# Substitutions in a minibinder against a cytidylyltransferase domain

The target is a cytidylyltransferase domain-containing protein from Bacteroidota.

Target sequence: MDKIAFFLPARKGSERVKNKNTRSFAGIEGGLVENKIRQLLSTKHVDEIILSTNDEVCMEVAQKFTLDSRLRIVARPDNLCLSSTNLQDLICYVPTITDADHILWGHVTTPLAGANEYDKGIELYLSNFMKVMIHWLG

Starting binder sequence: MKRKKLKYKHNGEVYYFHIRMLPLPVDDDDEDDVIYLVVITVGHRGRKRRIIFLFFDEDEANDIFN

This is the structural model for those sequences.
């Protein structure tokens, strides 16, 4: 059975440093990161959740969930946390931090992603991707 | 479906990318919904890994594909 990981990048600065005027109104400490981790831990098909971050606040939020062995907090090298970092460099990096054969890539800000949507997407990927691969080879 | 292949040099080593974009219907009693998969097969040192992006917006999927 192929291992499925979810790569969740969250770099410092991508969250916009503190919209301090009104954005703590819901008392959301770690809000988007915590919410996404809870969604991913509720999935049936994700075997490994990799929080790739250089942000200490994100790391602290994720510590609440480390009893679940699926969650891994991986410090991302600073040279891969720049706004100028090419996506291709990050794509080359991801295989170095997991042995998973399939790696989903998502962000804390993905708009319609609950656990059910991720599980459905994985099911569609597996059934259709393998079918398309066979078609191309035949 | 769209596909392309390219080579990318990362830290002095060559990586092979096979990029495919597949629109898939969402079978949730509403057949007009479409998920766009962008699947990047990354080949390096004889091993292949598949990185999967899921989008609901074709323009976002095209940004990754291109």

All structures and outcomes described here are a model's predictions, unverified by measurement.

## Step 1: D27R, L37V, R49L, R50H

Problem: Binder Asp27 grazes target Lys120, and binder Leu37 rests on target Tyr125. In the binder's fourth strand, Arg49 hydrogen-bonds to the target backbone at Pro95, Thr98 and Ala100, while Arg50 pairs backbones with target Asp101 and Ile103. How would these substitutions change engagement?

Solution: Predicted engagement is essentially unchanged, so the starting design remains the parent sequence. Position 49 trades its hydrogen bonds for packing against target Pro95 and Ile103, and binder His50 preserves the pairing. Positions 27 and 37 loosen, so gains and losses may cancel.

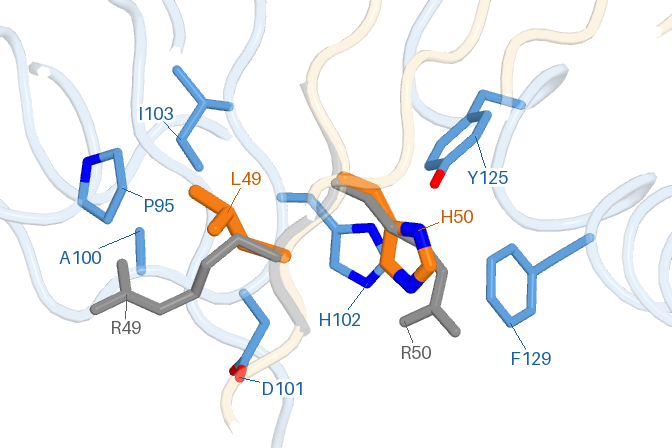
R49L and R50H (old side chains gray, new orange) near target Pro95, Asp101, Ile103 and Phe129 (blue). Throughout, dashed lines are the polar contacts of just the one model drawn; some don't hold up in repeat predictions, and the text doesn't count them.

## Step 2: H10W, L54M

Problem: Binder His10, in the first strand, hydrogen-bonds to target Asp89 and touches Cys92. Binder Leu54 lies against target Gly121. How does this variant fare?

Solution: It is predicted to fare about equally and is set aside. Binder Trp10 extends to target Tyr93 and Thr96, and binder Met54 to target Leu104 and Ile122. Losing the hydrogen bond may offset the broader packing.

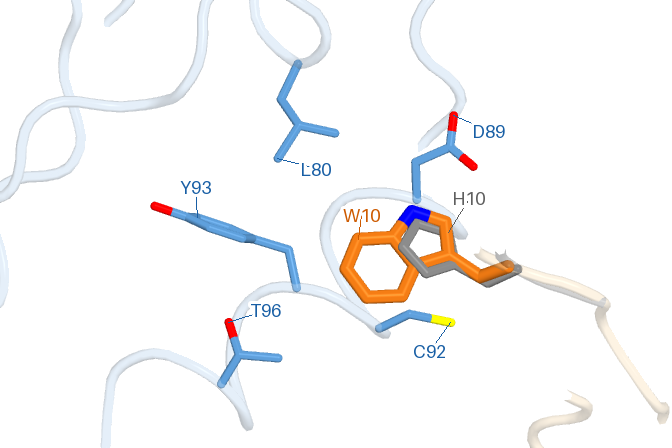
H10W beside target Asp89, Cys92, Tyr93 and Thr96.

## Step 3: H10L, Y15W

Problem: Binder His10 and second-strand Tyr15 both touch target Cys92, with the histidine also bonding to Asp89. What effect do these substitutions have on binding?

Solution: The predicted effect is neutral, and the parent stays. Both new side chains contact only target Cys92, suggesting that the histidine's hydrogen bond is dispensable.

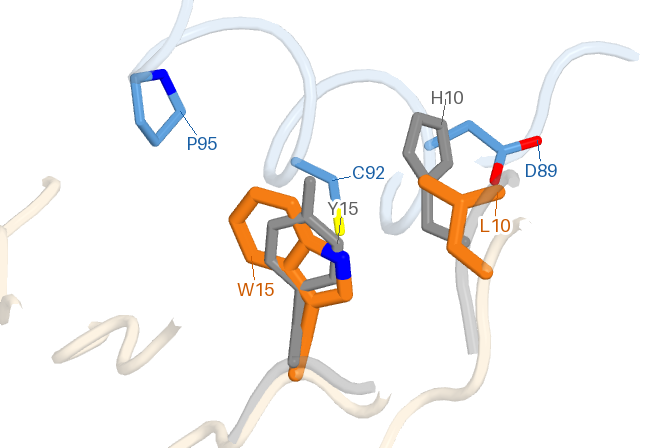
H10L and Y15W near target Asp89 and Cys92.

## Step 4: H10W, I35M

Problem: Binder His10 meets target Asp89 and Cys92, while third-strand Ile35 skims target Leu124. Does this variant retain less affinity than the parent?

Solution: No, predicted affinity is about the same, and the parent stays. Binder Trp10 again reaches target Tyr93 and Thr96, and binder Met35 settles against target Gly121. The added contact apparently counts for little.

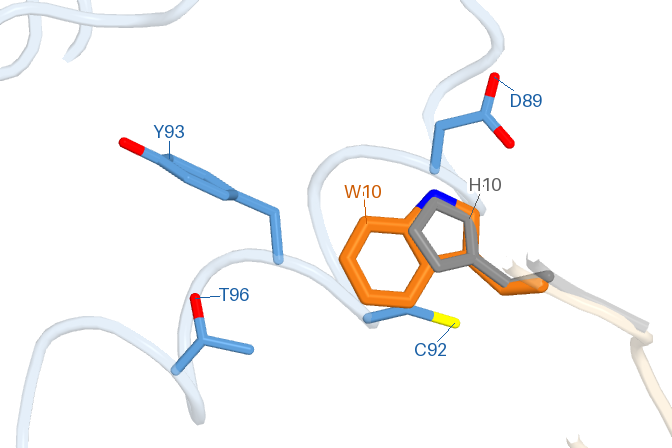
H10W with target Asp89, Cys92, Tyr93 and Thr96.

## Step 5: V26A, R47Q

Problem: Binder loop residue Val26 brushes target Lys120. Binder Arg47 forms a salt bridge with target Asp101 and bonds to the Asp99 backbone. Do these substitutions improve complementarity?

Solution: No, modelled binding is about unchanged, and the parent stays. Neither new residue holds onto the target. The salt bridge seems expendable, perhaps because water competes for the charges.

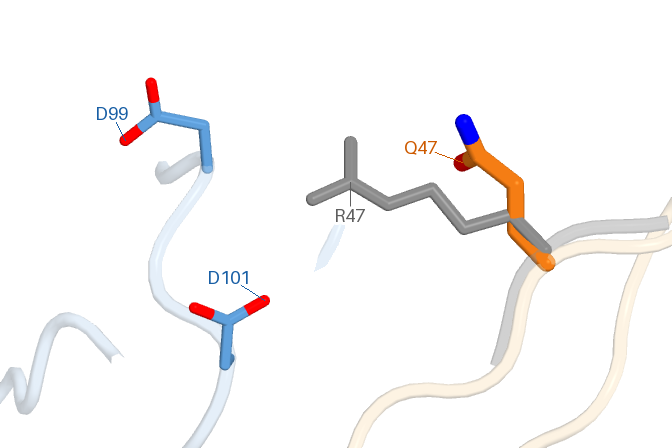
R47Q near target Asp99 and Asp101.

## Step 6: H10W, D33N, R50N, I64F

Problem: Binder His10 bonds to target Asp89, and the binder's loop residue Asp33 has no lasting contact. Binder Arg50 leans on target Phe129, while Ile64, in the binder's helix, grazes target Leu87. How would these substitutions change engagement?

Solution: They strengthen predicted engagement, and this variant becomes the parent sequence. Binder Asn50 keeps the backbone pairing and hydrogen-bonds to target Tyr125, binder Phe64 rests against target Leu87, and binder Trp10 broadens its contact as before. Asn33 stays uninvolved. A new polar bond and fuller hydrophobic packing plausibly help, but no substitution is isolated.

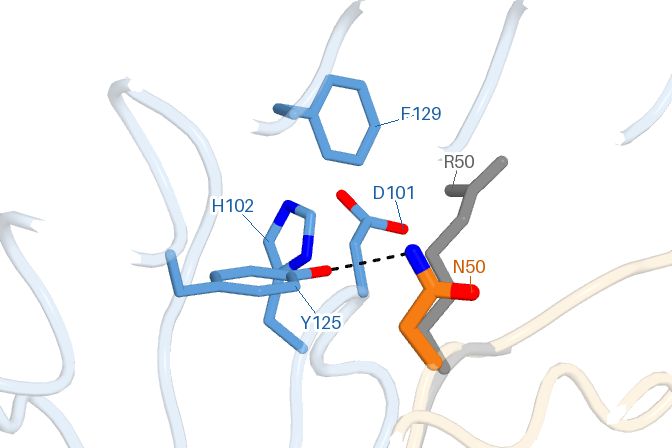
R50N among target Asp101, His102, Tyr125 and Phe129.

## Step 7: Y8E, V42A, F53H, F64Y

Problem: First-strand binder Tyr8 hydrogen-bonds to target Asn86 and Asp89 and lies over Gln88 and Cys92. Binder Val42 skims target Ile91, while binder Phe53 and Phe64 meet target Trp105 and Leu87, respectively. How does this variant fare?

Solution: It is predicted to fare far worse and is dropped. Binder Glu8 keeps only target Gln88, and Ala42 loses contact, though His53 and Tyr64 retain their partners. Replacing a hydrogen-bonding ring with a negative charge near target Asp89 is a likely cause, but the other substitutions may contribute.

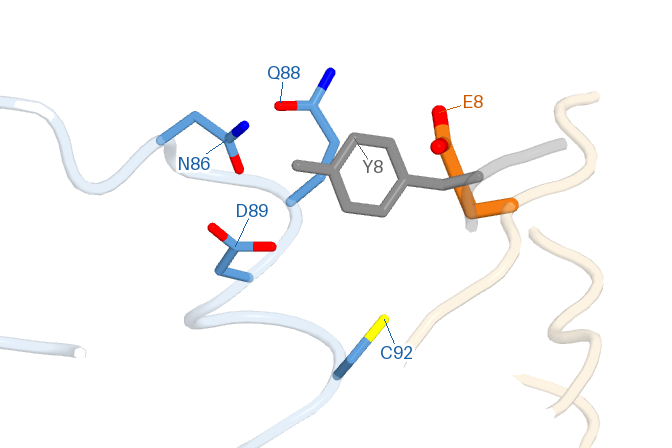
Y8E beside target Asn86, Gln88, Asp89 and Cys92.

## Step 8: W10F, I35M

Problem: Binder Trp10 spans target Asp89, Cys92, Tyr93 and Thr96, and binder Ile35 lightly touches target Gly121 and Leu124. What effect do these substitutions have on binding?

Solution: The predicted effect is neutral, so the parent stays. Binder Phe10 gives up target Tyr93 and Thr96, while binder Met35 sits more snugly. Tryptophan's extra reach appears unnecessary here.

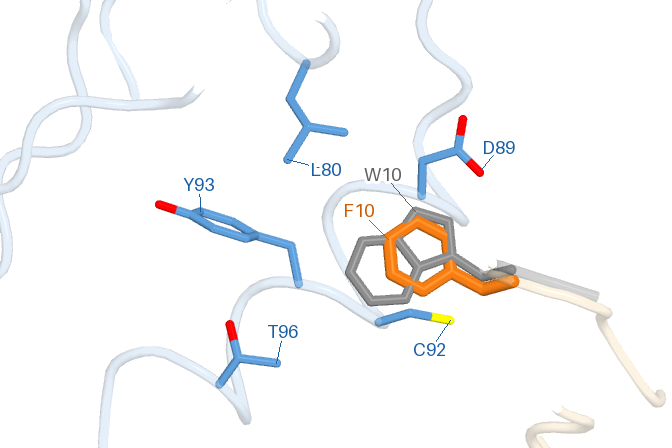
W10F near target Asp89, Cys92, Tyr93 and Thr96.

## Step 9: Y15Q, I35T, T41K, R47L

Problem: Binder Tyr15 touches target Cys92, binder Ile35 grazes target Gly121 and Leu124, and binder Arg47 bridges to target Asp101. Binder Thr41 has no regular partner. Does this variant retain less affinity?

Solution: Yes, predicted affinity falls, and the variant is dropped. Binder Gln15, Thr35 and Lys41 contact target Cys92, Leu124 and Trp136, respectively, while Leu47 disengages. Binder Tyr8 also loses target Cys92, and binder Arg49 its bond to target Pro95. Since the salt bridge was expendable earlier, these indirect losses may matter more.

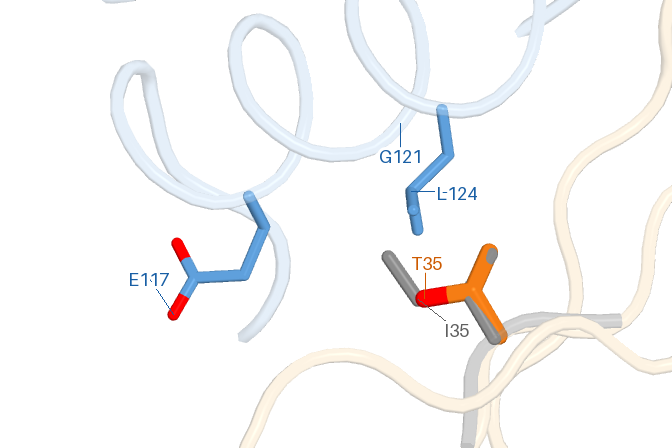
I35T near target Glu117, Gly121 and Leu124.

## Step 10: F53R, F56W

Problem: Binder Phe53 lies against target Trp105, and the binder's loop residue Phe56 against target Ala113 and Glu117. Do these substitutions improve complementarity?

Solution: No, predicted binding stays level, and the parent is retained. Both positions keep their partners, and binder Arg53 adds a hydrogen bond to the target's Trp105 backbone. Its long side chain may stand in for the ring's packing.

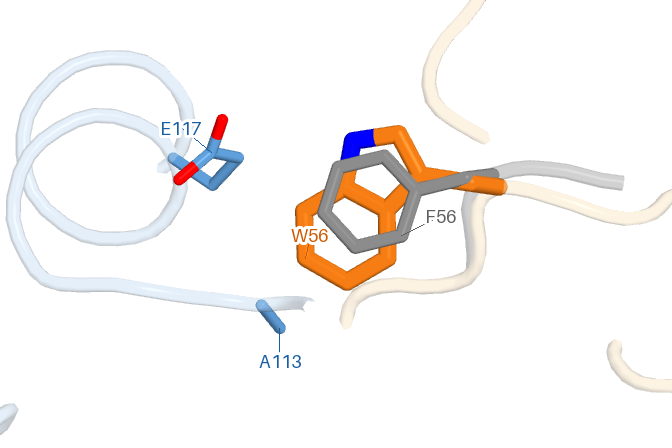
F56W beside target Ala113 and Glu117.

## Step 11: H18E, R20F

Problem: In the binder's second strand, His18 makes no persistent contact, and Arg20 just reaches target Val132. How would these substitutions change engagement?

Solution: Predicted engagement is about the same, and the parent stays. Binder Phe20 nestles against target Phe129 and Met133, and binder Val39 gains contact with Phe129, while Glu18 stays free. A ring suits this hydrophobic patch chemically, yet brings no clear gain in this combination.

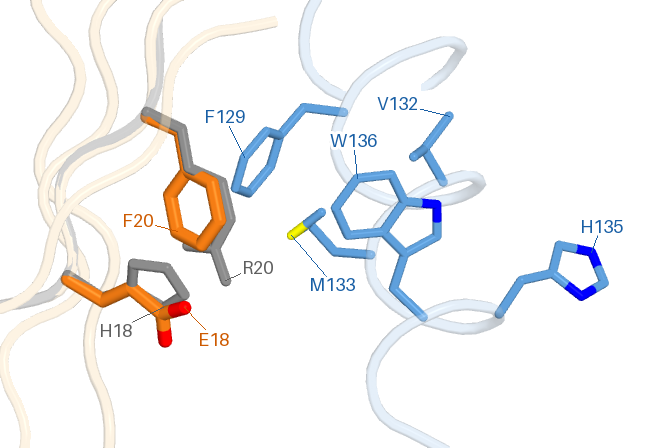
R20F and H18E near target Phe129, Val132, Met133 and Trp136.

## Step 12: L6M, R20F

Problem: First-strand binder Leu6 has no lasting contact, and binder Arg20 grazes target Val132. How does this variant fare?

Solution: It is predicted to fare better and becomes the parent sequence. Binder Phe20 repeats its contacts from step 11, and binder Met6 brushes target Gln88. Either Met6 helps or Glu18 previously masked a benefit of Phe20; the contacts cannot distinguish these.

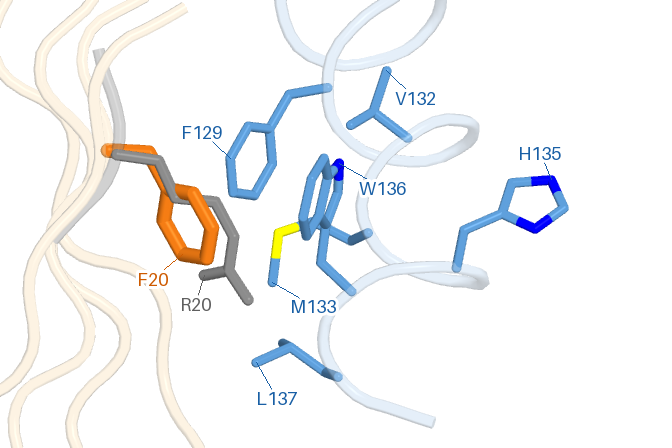
R20F among target Phe129, Val132, Met133 and Trp136.

## Step 13: K5R, I35M

Problem: Binder Lys5 does not engage the target, while binder Ile35 rests on target Leu124. What effect do these substitutions have on binding?

Solution: The predicted effect is neutral, leaving the parent in place. Binder Arg5 remains free, and binder Met35 adds target Gly121, which again seems to matter little.

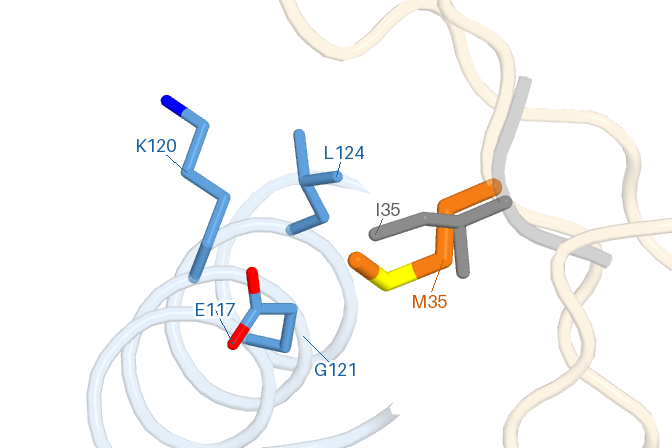
I35M near target Lys120, Gly121 and Leu124.

## Step 14: N11Q, I19T

Problem: Neither binder Asn11, in a loop, nor binder Ile19, in the second strand, has a stable target contact. Does this variant retain less affinity?

Solution: No, it holds more predicted affinity and becomes the parent sequence. Neither new residue engages the target, so the contacts do not explain the gain. An effect on the binder's own fold is possible.

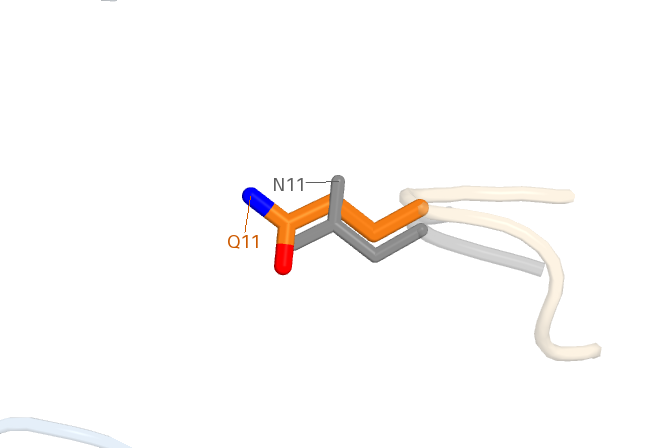
N11Q, with no target residue close enough to draw.

## Step 15: V39F, I40L

Problem: In the binder's third strand, Val39 sits against target Tyr125 and Phe129, and Ile40 against target Ile91. Do these substitutions improve complementarity?

Solution: No, predicted binding worsens greatly, and the variant is dropped. Binder Phe39 keeps target Tyr125 but exchanges Phe129 for Val132, while binder Leu40 keeps target Ile91. The ring may be too bulky here, and losing two beta-branched residues could also unsettle the strand.

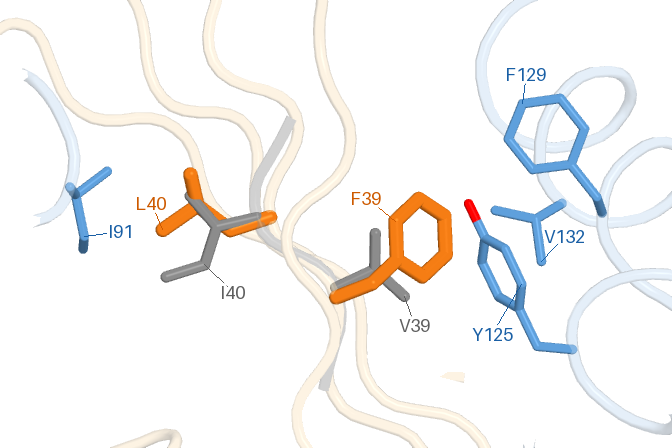
V39F and I40L with target Ile91, Tyr125, Phe129 and Val132.

## Step 16: L37Q, I40V

Problem: Third-strand binder residues Leu37 and Ile40 contact target Tyr125 and Ile91, respectively. How would these substitutions change engagement?

Solution: They weaken predicted engagement and are dropped. Binder Gln37 keeps target Tyr125 and hydrogen-bonds to the Gly121 backbone, but binder Val40 scarcely reaches target Ile91, and binder Ile52 and Leu54 lose some packing. The polar bond probably cannot repay the lost hydrophobic contact.

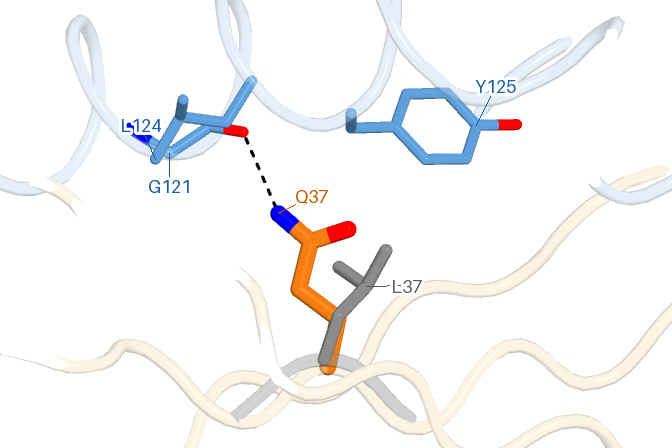
L37Q beside target Gly121, Leu124 and Tyr125.

## Step 17: I35M, L54M

Problem: Binder Ile35 skims target Lys120, Gly121 and Leu124, and binder Leu54 meets target Tyr118 and Gly121. How does this variant fare?

Solution: It is predicted to fare about equally, so the parent stays. Binder Met35 fits closer to target Gly121 and Leu124, while binder Met54 shifts to target Glu117 and Tyr118. Packing lost elsewhere may cancel any gain.

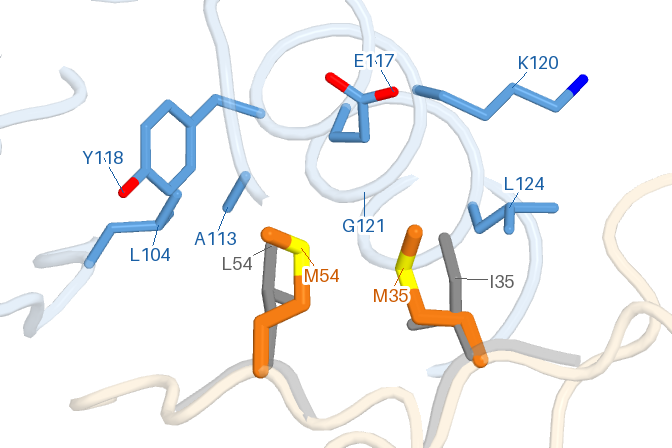
L54M and I35M near target Glu117, Tyr118, Gly121 and Leu124.

## Step 18: Y8Q, W10I, I51M, I52L

Problem: Binder Tyr8 and Trp10 cover the target surface around Asp89 and Cys92. In the fourth strand, binder Ile51 meets target Ile91, Val94, Ile103 and Trp105, and binder Ile52 pairs backbones with target Ile103 and Trp105. What effect do these substitutions have on binding?

Solution: The predicted effect is unfavourable, and the variant is dropped. Binder Gln8 bonds only to target Gln88, and Ile10 makes only glancing contact, while Met51 and Leu52 largely preserve their interactions. Losing the aromatic pair, especially Tyr8, is the likeliest cause, though it is not isolated.

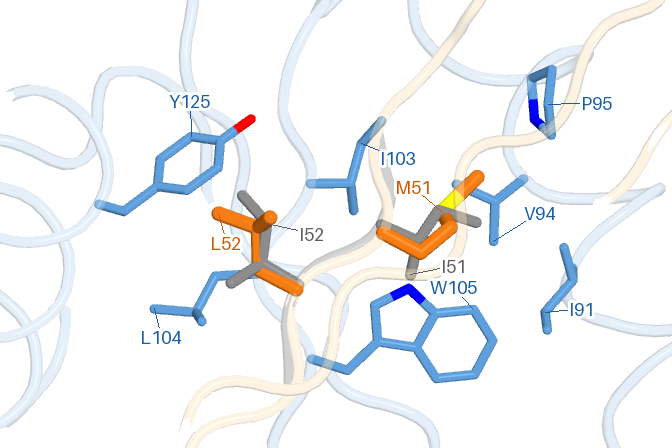
I52L and I51M among target Ile91, Val94, Ile103, Trp105 and Tyr125.

## What this target wants from a binder

The best design comes from step 14 and carries L6M, H10W, N11Q, I19T, R20F, D33N, R50N and I64F. It is predicted to bind far better than the starting design, with a confidently modelled interface.

Final binder sequence: MKRKKMKYKWQGEVYYFHTFMLPLPVDDDDEDNVIYLVVITVGHRGRKRNIIFLFFDEDEANDFFN

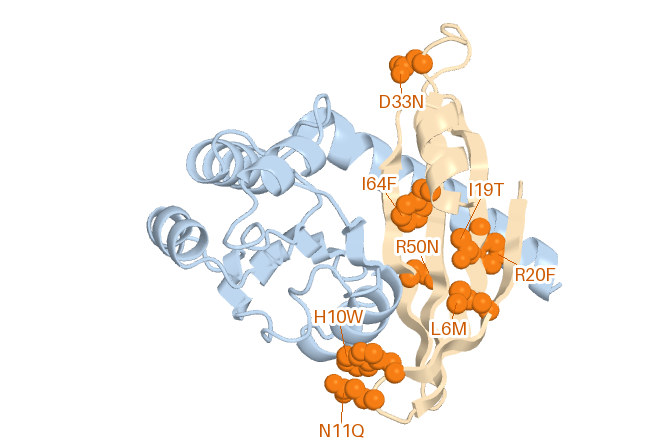
The final complex, with the target pale blue, the binder pale orange and side chains that differ from the start as orange spheres.

The predictions favour a binder whose fourth strand pairs with the target backbone from Asp101 to Trp105, with hydrophobic side chains at binder positions 51 and 52. Binder Asn50 adds a hydrogen bond to target Tyr125.

Against the target helix bearing Asp89 and Cys92, they favour binder Tyr8 for both packing and hydrogen bonding, supported by Phe17 and a more tolerant position 10. Compact hydrophobic residues suit the third strand: binder Leu37 and Val39 against target Tyr125, and binder Ile40 against target Ile91. Binder Phe20 and Phe64 cover target Phe129 and Leu87, although each arrives alongside other substitutions.

The binder's Arg47 salt bridge appears optional, and methionine at 35 or 54 brings no clear gain. Judging from combined substitutions, the predictions argue against glutamate or glutamine at binder position 8, a bulky ring at 39, and a polar residue at 37 together with a smaller one at 40.